The surface covered by this binder is a patch of strand flanked by a helix and several loops, with an exposed tyrosine, some prolines and a scattering of charged side chains. It belongs to a MarR family transcriptional regulator from Halobacteria, and the binder is a helical minibinder of 66 residues. All the structures here were predicted, and every verdict on binding was drawn from them rather than measured.

Target sequence: MAGITDPRPPLPEWIRECYDLLCSHADPPDNGKAAVQVIEYDDATDVLLSDSELALEQRDVEYALTRLLERGYFYEVEGELRVTSPEEQC

Starting binder: SMSREEFERKLESILNKVEERYEKGLISEERYEELMEMIEDFEEGGLEDPAMQAHINFLYEYFRQQ

This is the structural model for those sequences.
Amino acid sequence: MAGITDPRPPLPEWIRECYDLLCSHADPPDNGKAAVQVIEYDDATDVLLSDSELALEQRDVEYALTRLLERGYFYEVEGELRVTSPEEQC
Amino acid sequence: SMSREEFERKLESILNKVEERYEKGLISEERYEELMEMIEDFEEGGLEDPAMQAHINFLYEYFRQQ
Repeated sequence: MAGITDPRPPLPEWIRECYDLLCSHADPPDNGKAAVQVIEYDDATDVLLSDSELALEQRDVEYALTRLLERGYFYEVEGELRVTSPEEQC
Repeated sequence: SMSREEFERKLESILNKVEERYEKGLISEERYEELMEMIEDFEEGGLEDPAMQAHINFLYEYFRQQ
């Protein structure tokens, strides 16, 4: 049985949580139409460093952002991270 | 890294699928416009940006399952 799957390499759970947190800050949900969103790189860093449940250090944030970029979850244009999902997210 | 020929071929495939889904009513006009902006970003910088190439590969494979 063939089904639709996400062909991207899976993320460790803590990096998936970073991704979800950044998506929630990139576009506040008021109508659910912002599937393609942006967040400044420095703001993304601040969001991740400030979250008490993740308890990340600077190097963790850098690693998570690097993996998210490498694995096609974000891309960057002029200092902005952009969401790359073809479906509605976060 | 992705060759120029591979890059152009995959982007064309992605574009055709996005247009097909829009014509079938599977994505909204707003979502279509967002995807078209993303494709423009890829056209400008994707051949030199590994993150964009990873996303191109993602979309190429994703849409092939459709």

At the start, Met38, Asp41 and Phe42 on binder helix 2 gathered around the target's Tyr75, as did Ala51 and Met52 on helix 3. Further along helix 3, Phe58, Leu59, Tyr62 and Phe63 surrounded the target's Pro86. Each variant was made from, and compared with, the best design up to that point, called the parent sequence.

With E34S+E37Q, both in helix 2, predicted affinity was much higher. Glu34 had rested against the target's Val36, whereas Ser34 hydrogen-bonded to the backbone of its Ala35. Glu37 had no stable partner, but Gln37 lay against both of those loop residues, and the binder's Arg31 gained a bond to the backbone of target Glu88. Neutral side chains probably suit this nonpolar loop better than carboxylates, though neither change was tested alone. This variant became the parent sequence.

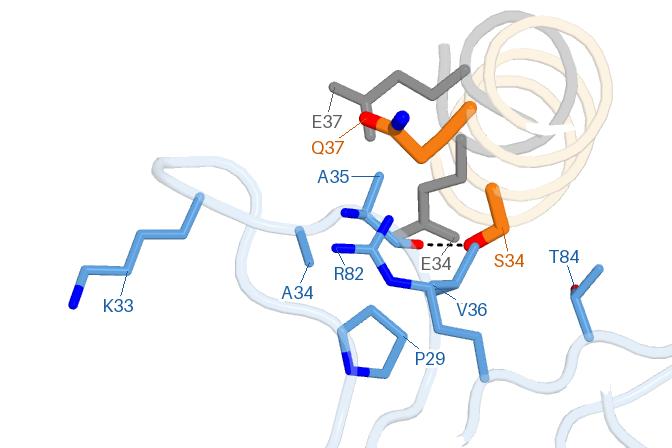
E34S+E37Q near target Ala35 and Val36, with old side chains in gray, new ones in orange and target residues in blue. These views use one predicted model apiece and draw its polar contacts as dashes; the text follows the consensus of the predictions, so the two can differ.

L35V+E61D was predicted to bind worse. Leu35 had grazed target Thr84, Ser85 and Pro86, while the shorter valine brushed only Pro86. On helix 3, Asp61 kept the glutamate's contact with target Pro7. The binder's Arg31 lost its hydrogen bond to target Thr84 and engaged Glu87. Looser packing may be responsible, but the two changes cannot be separated.

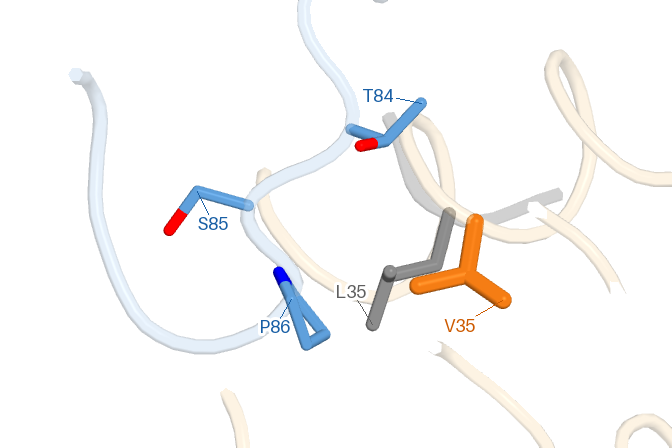
L35V beside target Thr84, Ser85 and Pro86.

R21Y+R31T lowered predicted affinity. On helix 1, Tyr21 lost the salt bridge that arginine had made with target Glu87. Arg31 had hydrogen-bonded to target Thr84 and the backbone of Ser85 and Glu88, whereas threonine merely leaned on Pro86. Removing long, positive side chains beside this acidic loop was a plausible cost.

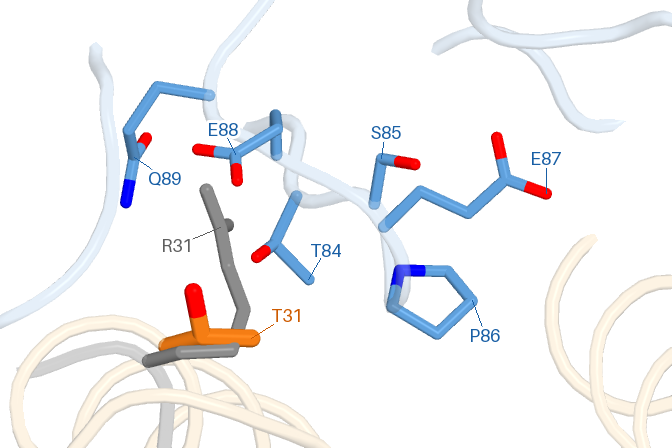
R31T and the target stretch from Thr84 to Gln89.

L35I+F63M made no clear difference to predicted binding, so the parent sequence stayed. Leu35 had lightly touched the target's Pro86 loop and Phe63 had sat against the proline itself, but neither replacement held a contact. The binder's Tyr62 gained a bond to that proline's backbone, perhaps compensating. Its Arg21 also lost the salt bridge to target Glu87, which suggests that bridge was dispensable.

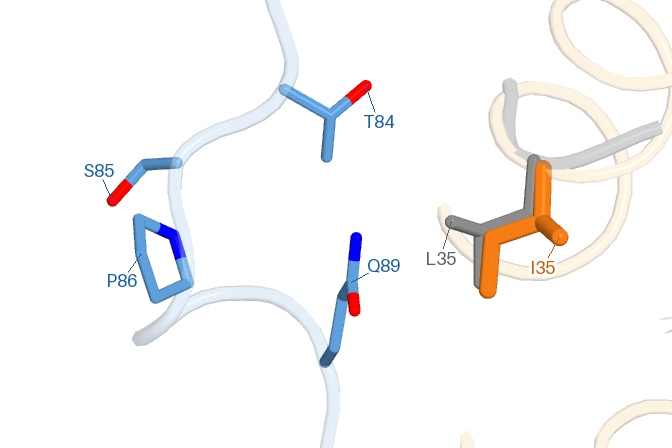
L35I with target Thr84, Ser85, Pro86 and Gln89.

H55A, in helix 3, was predicted to bind far better. Histidine had hydrogen-bonded to the backbone of target Gly72 and pressed against the stretch from there to Tyr75. Alanine touched only target Thr84, but the binder's Phe58 and Leu59 now reached that threonine too, and Met38 reached target Val36. The likely explanation is that the bulky, polar ring had kept the surfaces from settling together. Although the binder's Arg21 and Arg31 lost polar contacts, this became the new parent sequence.

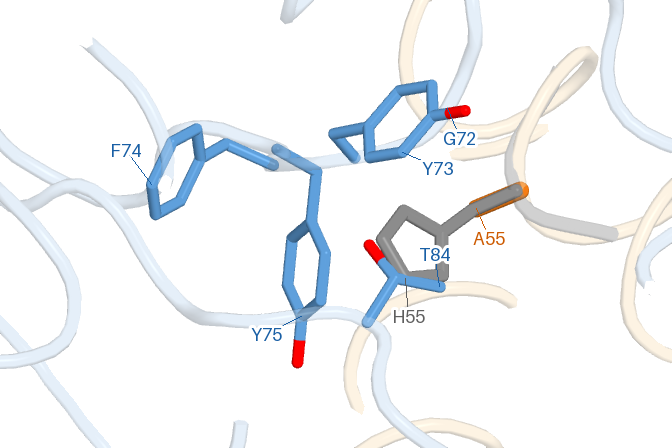
H55A among target Gly72, Tyr73, Phe74, Tyr75 and Thr84.

Predicted affinity stayed level with P50V, which was not kept. Neither proline nor valine at this position early in helix 3 made a lasting contact with the target.

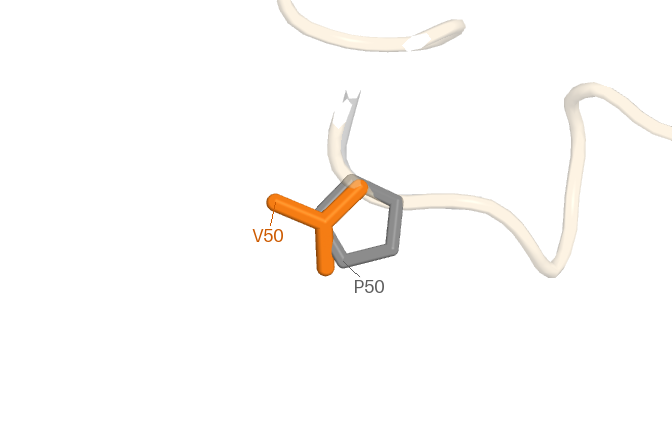
P50V, with no target residue near enough to be drawn.

F42I+Y62I was expected to hurt binding. Ile42 no longer reached target Tyr75, which the phenylalanine had touched. Ile62 stayed on target Pro86 but lacked the tyrosine's contact with Ile4 and its hydrogen bond to Glu87. The binder's Ala55 also came away from target Thr84. The aromatic rings seem to have supplied reach that isoleucine lacks, although either change could have dominated.

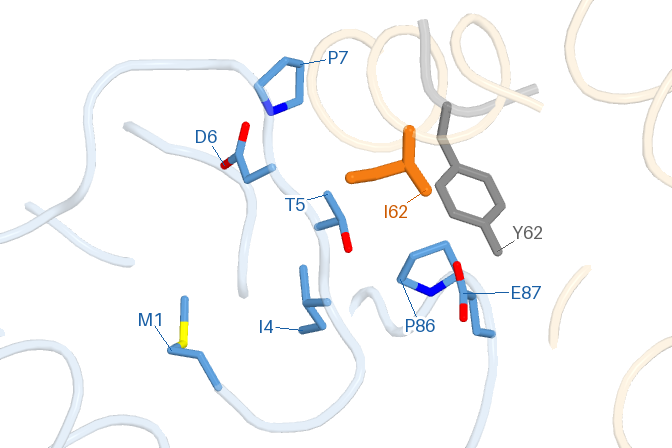
Y62I near target Ile4, Pro7, Pro86 and Glu87.

A51R left predicted binding about where it was and was not adopted. Alanine had nestled against target Leu69 and Tyr75. Arginine kept the leucine contact and exchanged the tyrosine for a salt bridge with target Glu76. Such bridges often add little when water competes for both charges.

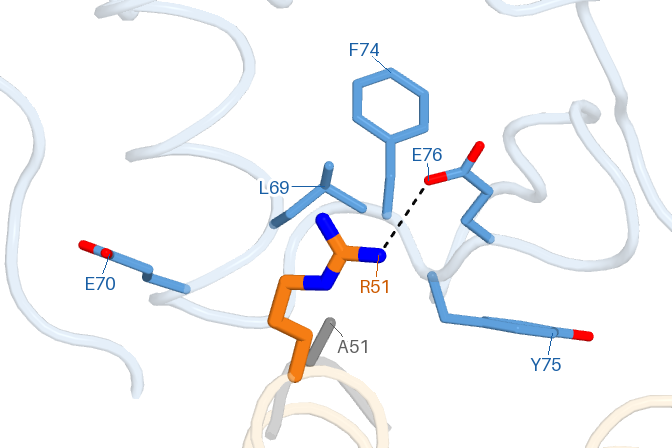
A51R with target Leu69, Tyr75 and Glu76.

For S34E+D41E, predicted affinity was far lower. Glutamate, back at position 34, touched target Ala35 but could not donate serine's hydrogen bond to its backbone. Glu41 preserved the aspartate's hydrogen bond to target Tyr75 and salt bridge with Arg82, yet lost contact with Val77. Charge beside the nonpolar loop, extra length at position 41, or both may have spoiled the fit.

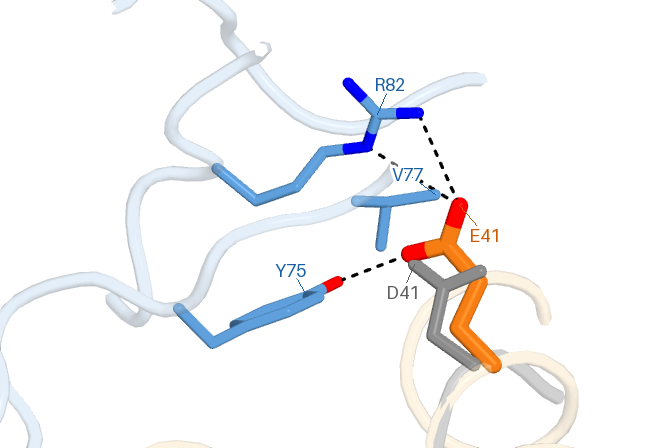
D41E facing target Tyr75, Val77 and Arg82.

E33N came out neutral in the prediction and was set aside. Both glutamate and asparagine only skimmed target Ala35, so the charge at this edge of helix 2 apparently mattered little.

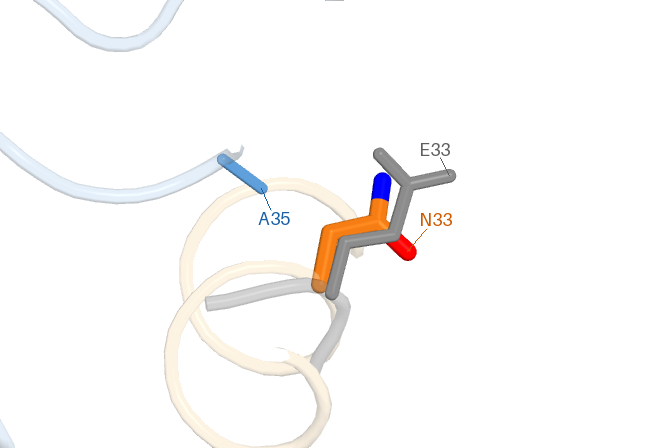
E33N next to target Ala35.

The S34L variant was predicted to bind worse. Leucine touched target Val36 and Glu88 but gave up the bond to the Ala35 backbone. Nearby, the binder's Arg31, Gln37 and Met38 lost their packing against target Pro86, Ala35 and Tyr75, respectively. Since leucine is uncharged, this suggests that serine's small size or hydroxyl mattered, beyond simply being neutral.

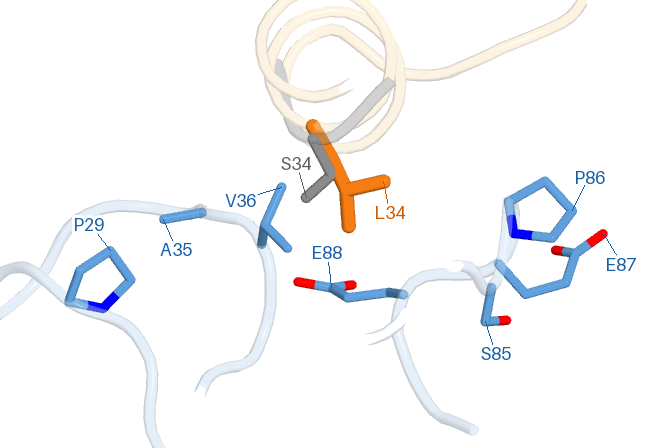
S34L amid target Ala35, Val36, Pro86 and Glu88.

M52Y reduced predicted affinity. Like methionine, the new side chain on helix 3 lay against target Tyr75, and it added a hydrogen bond to the backbone of target Glu76. These contacts do not explain the drop.

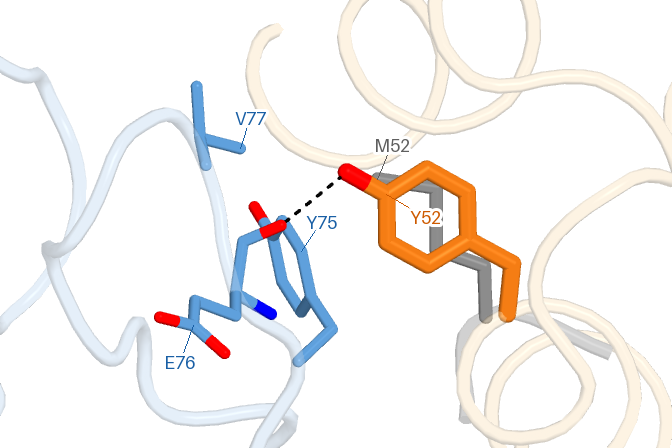
M52Y alongside target Tyr75, Glu76 and Val77.

M52H was predicted to bind about as well as the parent sequence, which kept its methionine. Histidine made the same contacts with target Tyr75 and Glu76 as tyrosine had. Its smaller ring may have been easier to accommodate, but with neither ring did the added hydrogen bond bring a net gain.

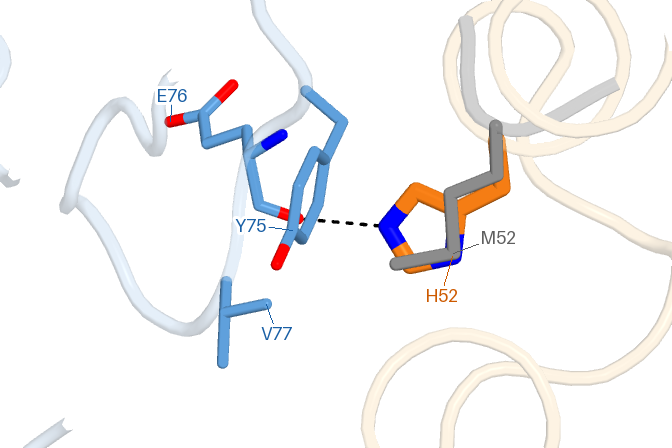
M52H alongside target Tyr75, Glu76 and Val77.

G45Y+A51R produced no real shift in predicted affinity and was not carried forward. Where Gly45 on helix 2 had no regular partner, tyrosine reached target Val77 and hydrogen-bonded to Glu78. Arg51 again left target Tyr75 and paired with Glu76, while touching Leu69 and Glu70. The extra contacts at the rim apparently added little.

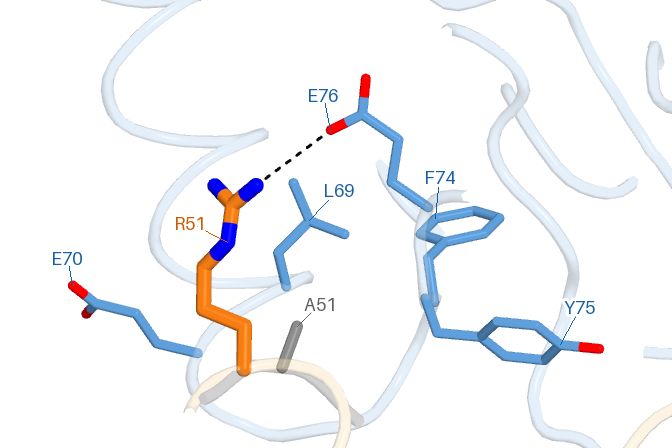
A51R from the paired variant, with target Leu69, Glu70 and Glu76.

A51D was expected neither to help nor to hurt, and alanine stayed. Aspartate held on to target Leu69 and lost Tyr75. With opposite charges faring alike, position 51 looked tolerant and probably partly exposed to solvent.

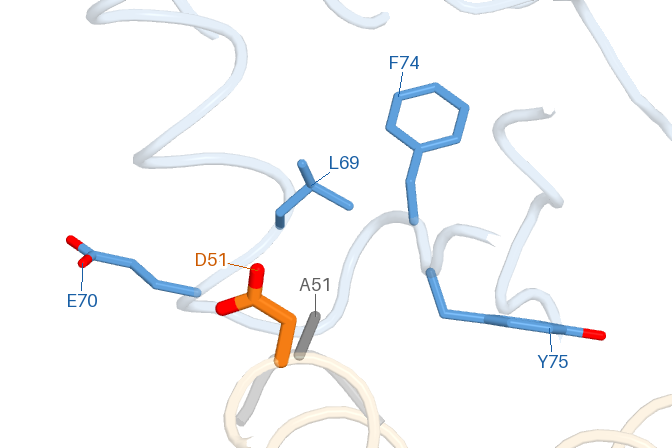
A51D near target Leu69, Glu70, Phe74 and Tyr75.

With M38I+A51R, predicted binding was essentially unchanged, and neither change was kept. Ile38 retained methionine's contacts with target Val36 and Tyr75 but not Thr84, while Arg51 again traded target Tyr75 for Glu76. A branched hydrophobic residue thus seemed acceptable at position 38, at least in this pairing.

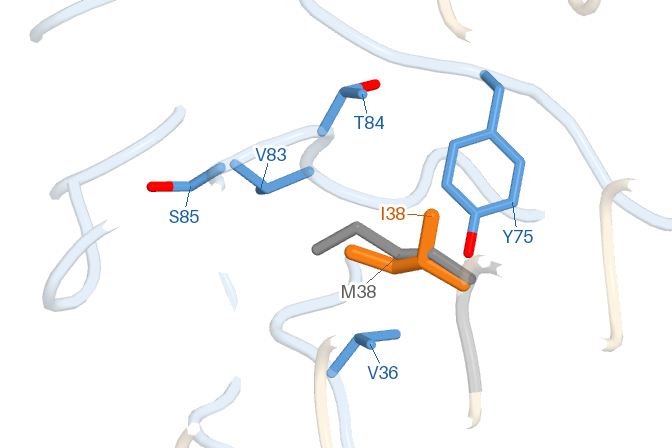
M38I among target Val36, Tyr75 and Thr84.

Y62W roughly matched the parent sequence in predicted affinity and did not replace it. Tryptophan covered target Ile4 and Pro86 as tyrosine had, without the hydrogen bond to Glu87. That points to aromatic packing as more important here than the hydroxyl.

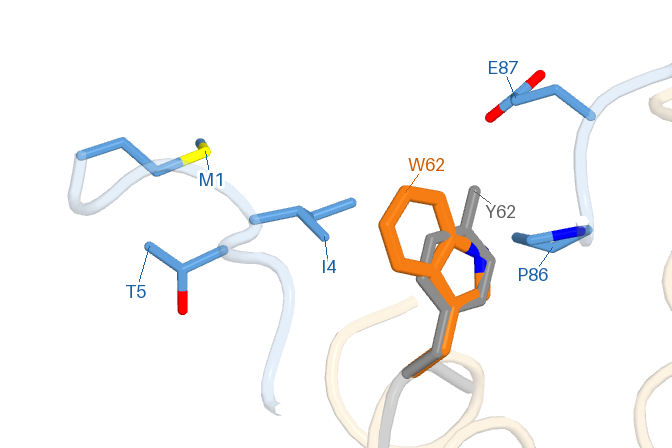
Y62W with target Ile4, Pro86 and Glu87.

The best design overall carried E34S+E37Q+H55A. It was predicted to bind far better than the starting binder, and its interface was modelled with confidence.

Final binder: SMSREEFERKLESILNKVEERYEKGLISEERYESLMQMIEDFEEGGLEDPAMQAAINFLYEYFRQQ

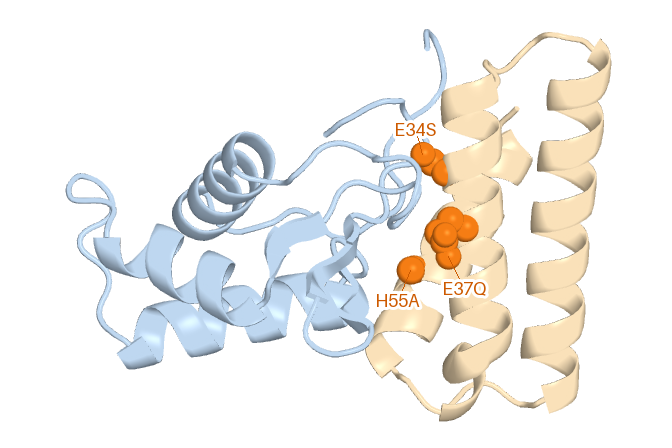
The final complex, with the target in pale blue, the binder in pale orange and the side chains that differ from the start as orange spheres.

Taken together, the predictions favored a binder that fits closely around the target's Tyr75, Thr84 and Pro86. Around the tyrosine, that meant hydrophobic side chains at binder positions 38 and 42, methionine or histidine at 52, and Asp41 bonding to both the tyrosine and target Arg82. Over the threonine and proline, it meant a small residue at binder position 55, with Phe58 and Leu59 close by, an aromatic ring at 62 and Arg31 reaching the loop backbone. Facing target Ala35 and Val36, the preferred pairing was a small hydrogen-bond donor at binder position 34 and a neutral glutamine at 37.

The predictions argued against histidine at binder position 55, leucine at 34 and tyrosine at 52. Less certainly, because the changes came in pairs, they also disfavored glutamates at 34 and 41, shorter side chains at 35 and 61, and loss of the arginines at 21 and 31 or the rings at 42 and 62. Extra salt bridges and hydrogen bonds around the rim brought no predicted benefit.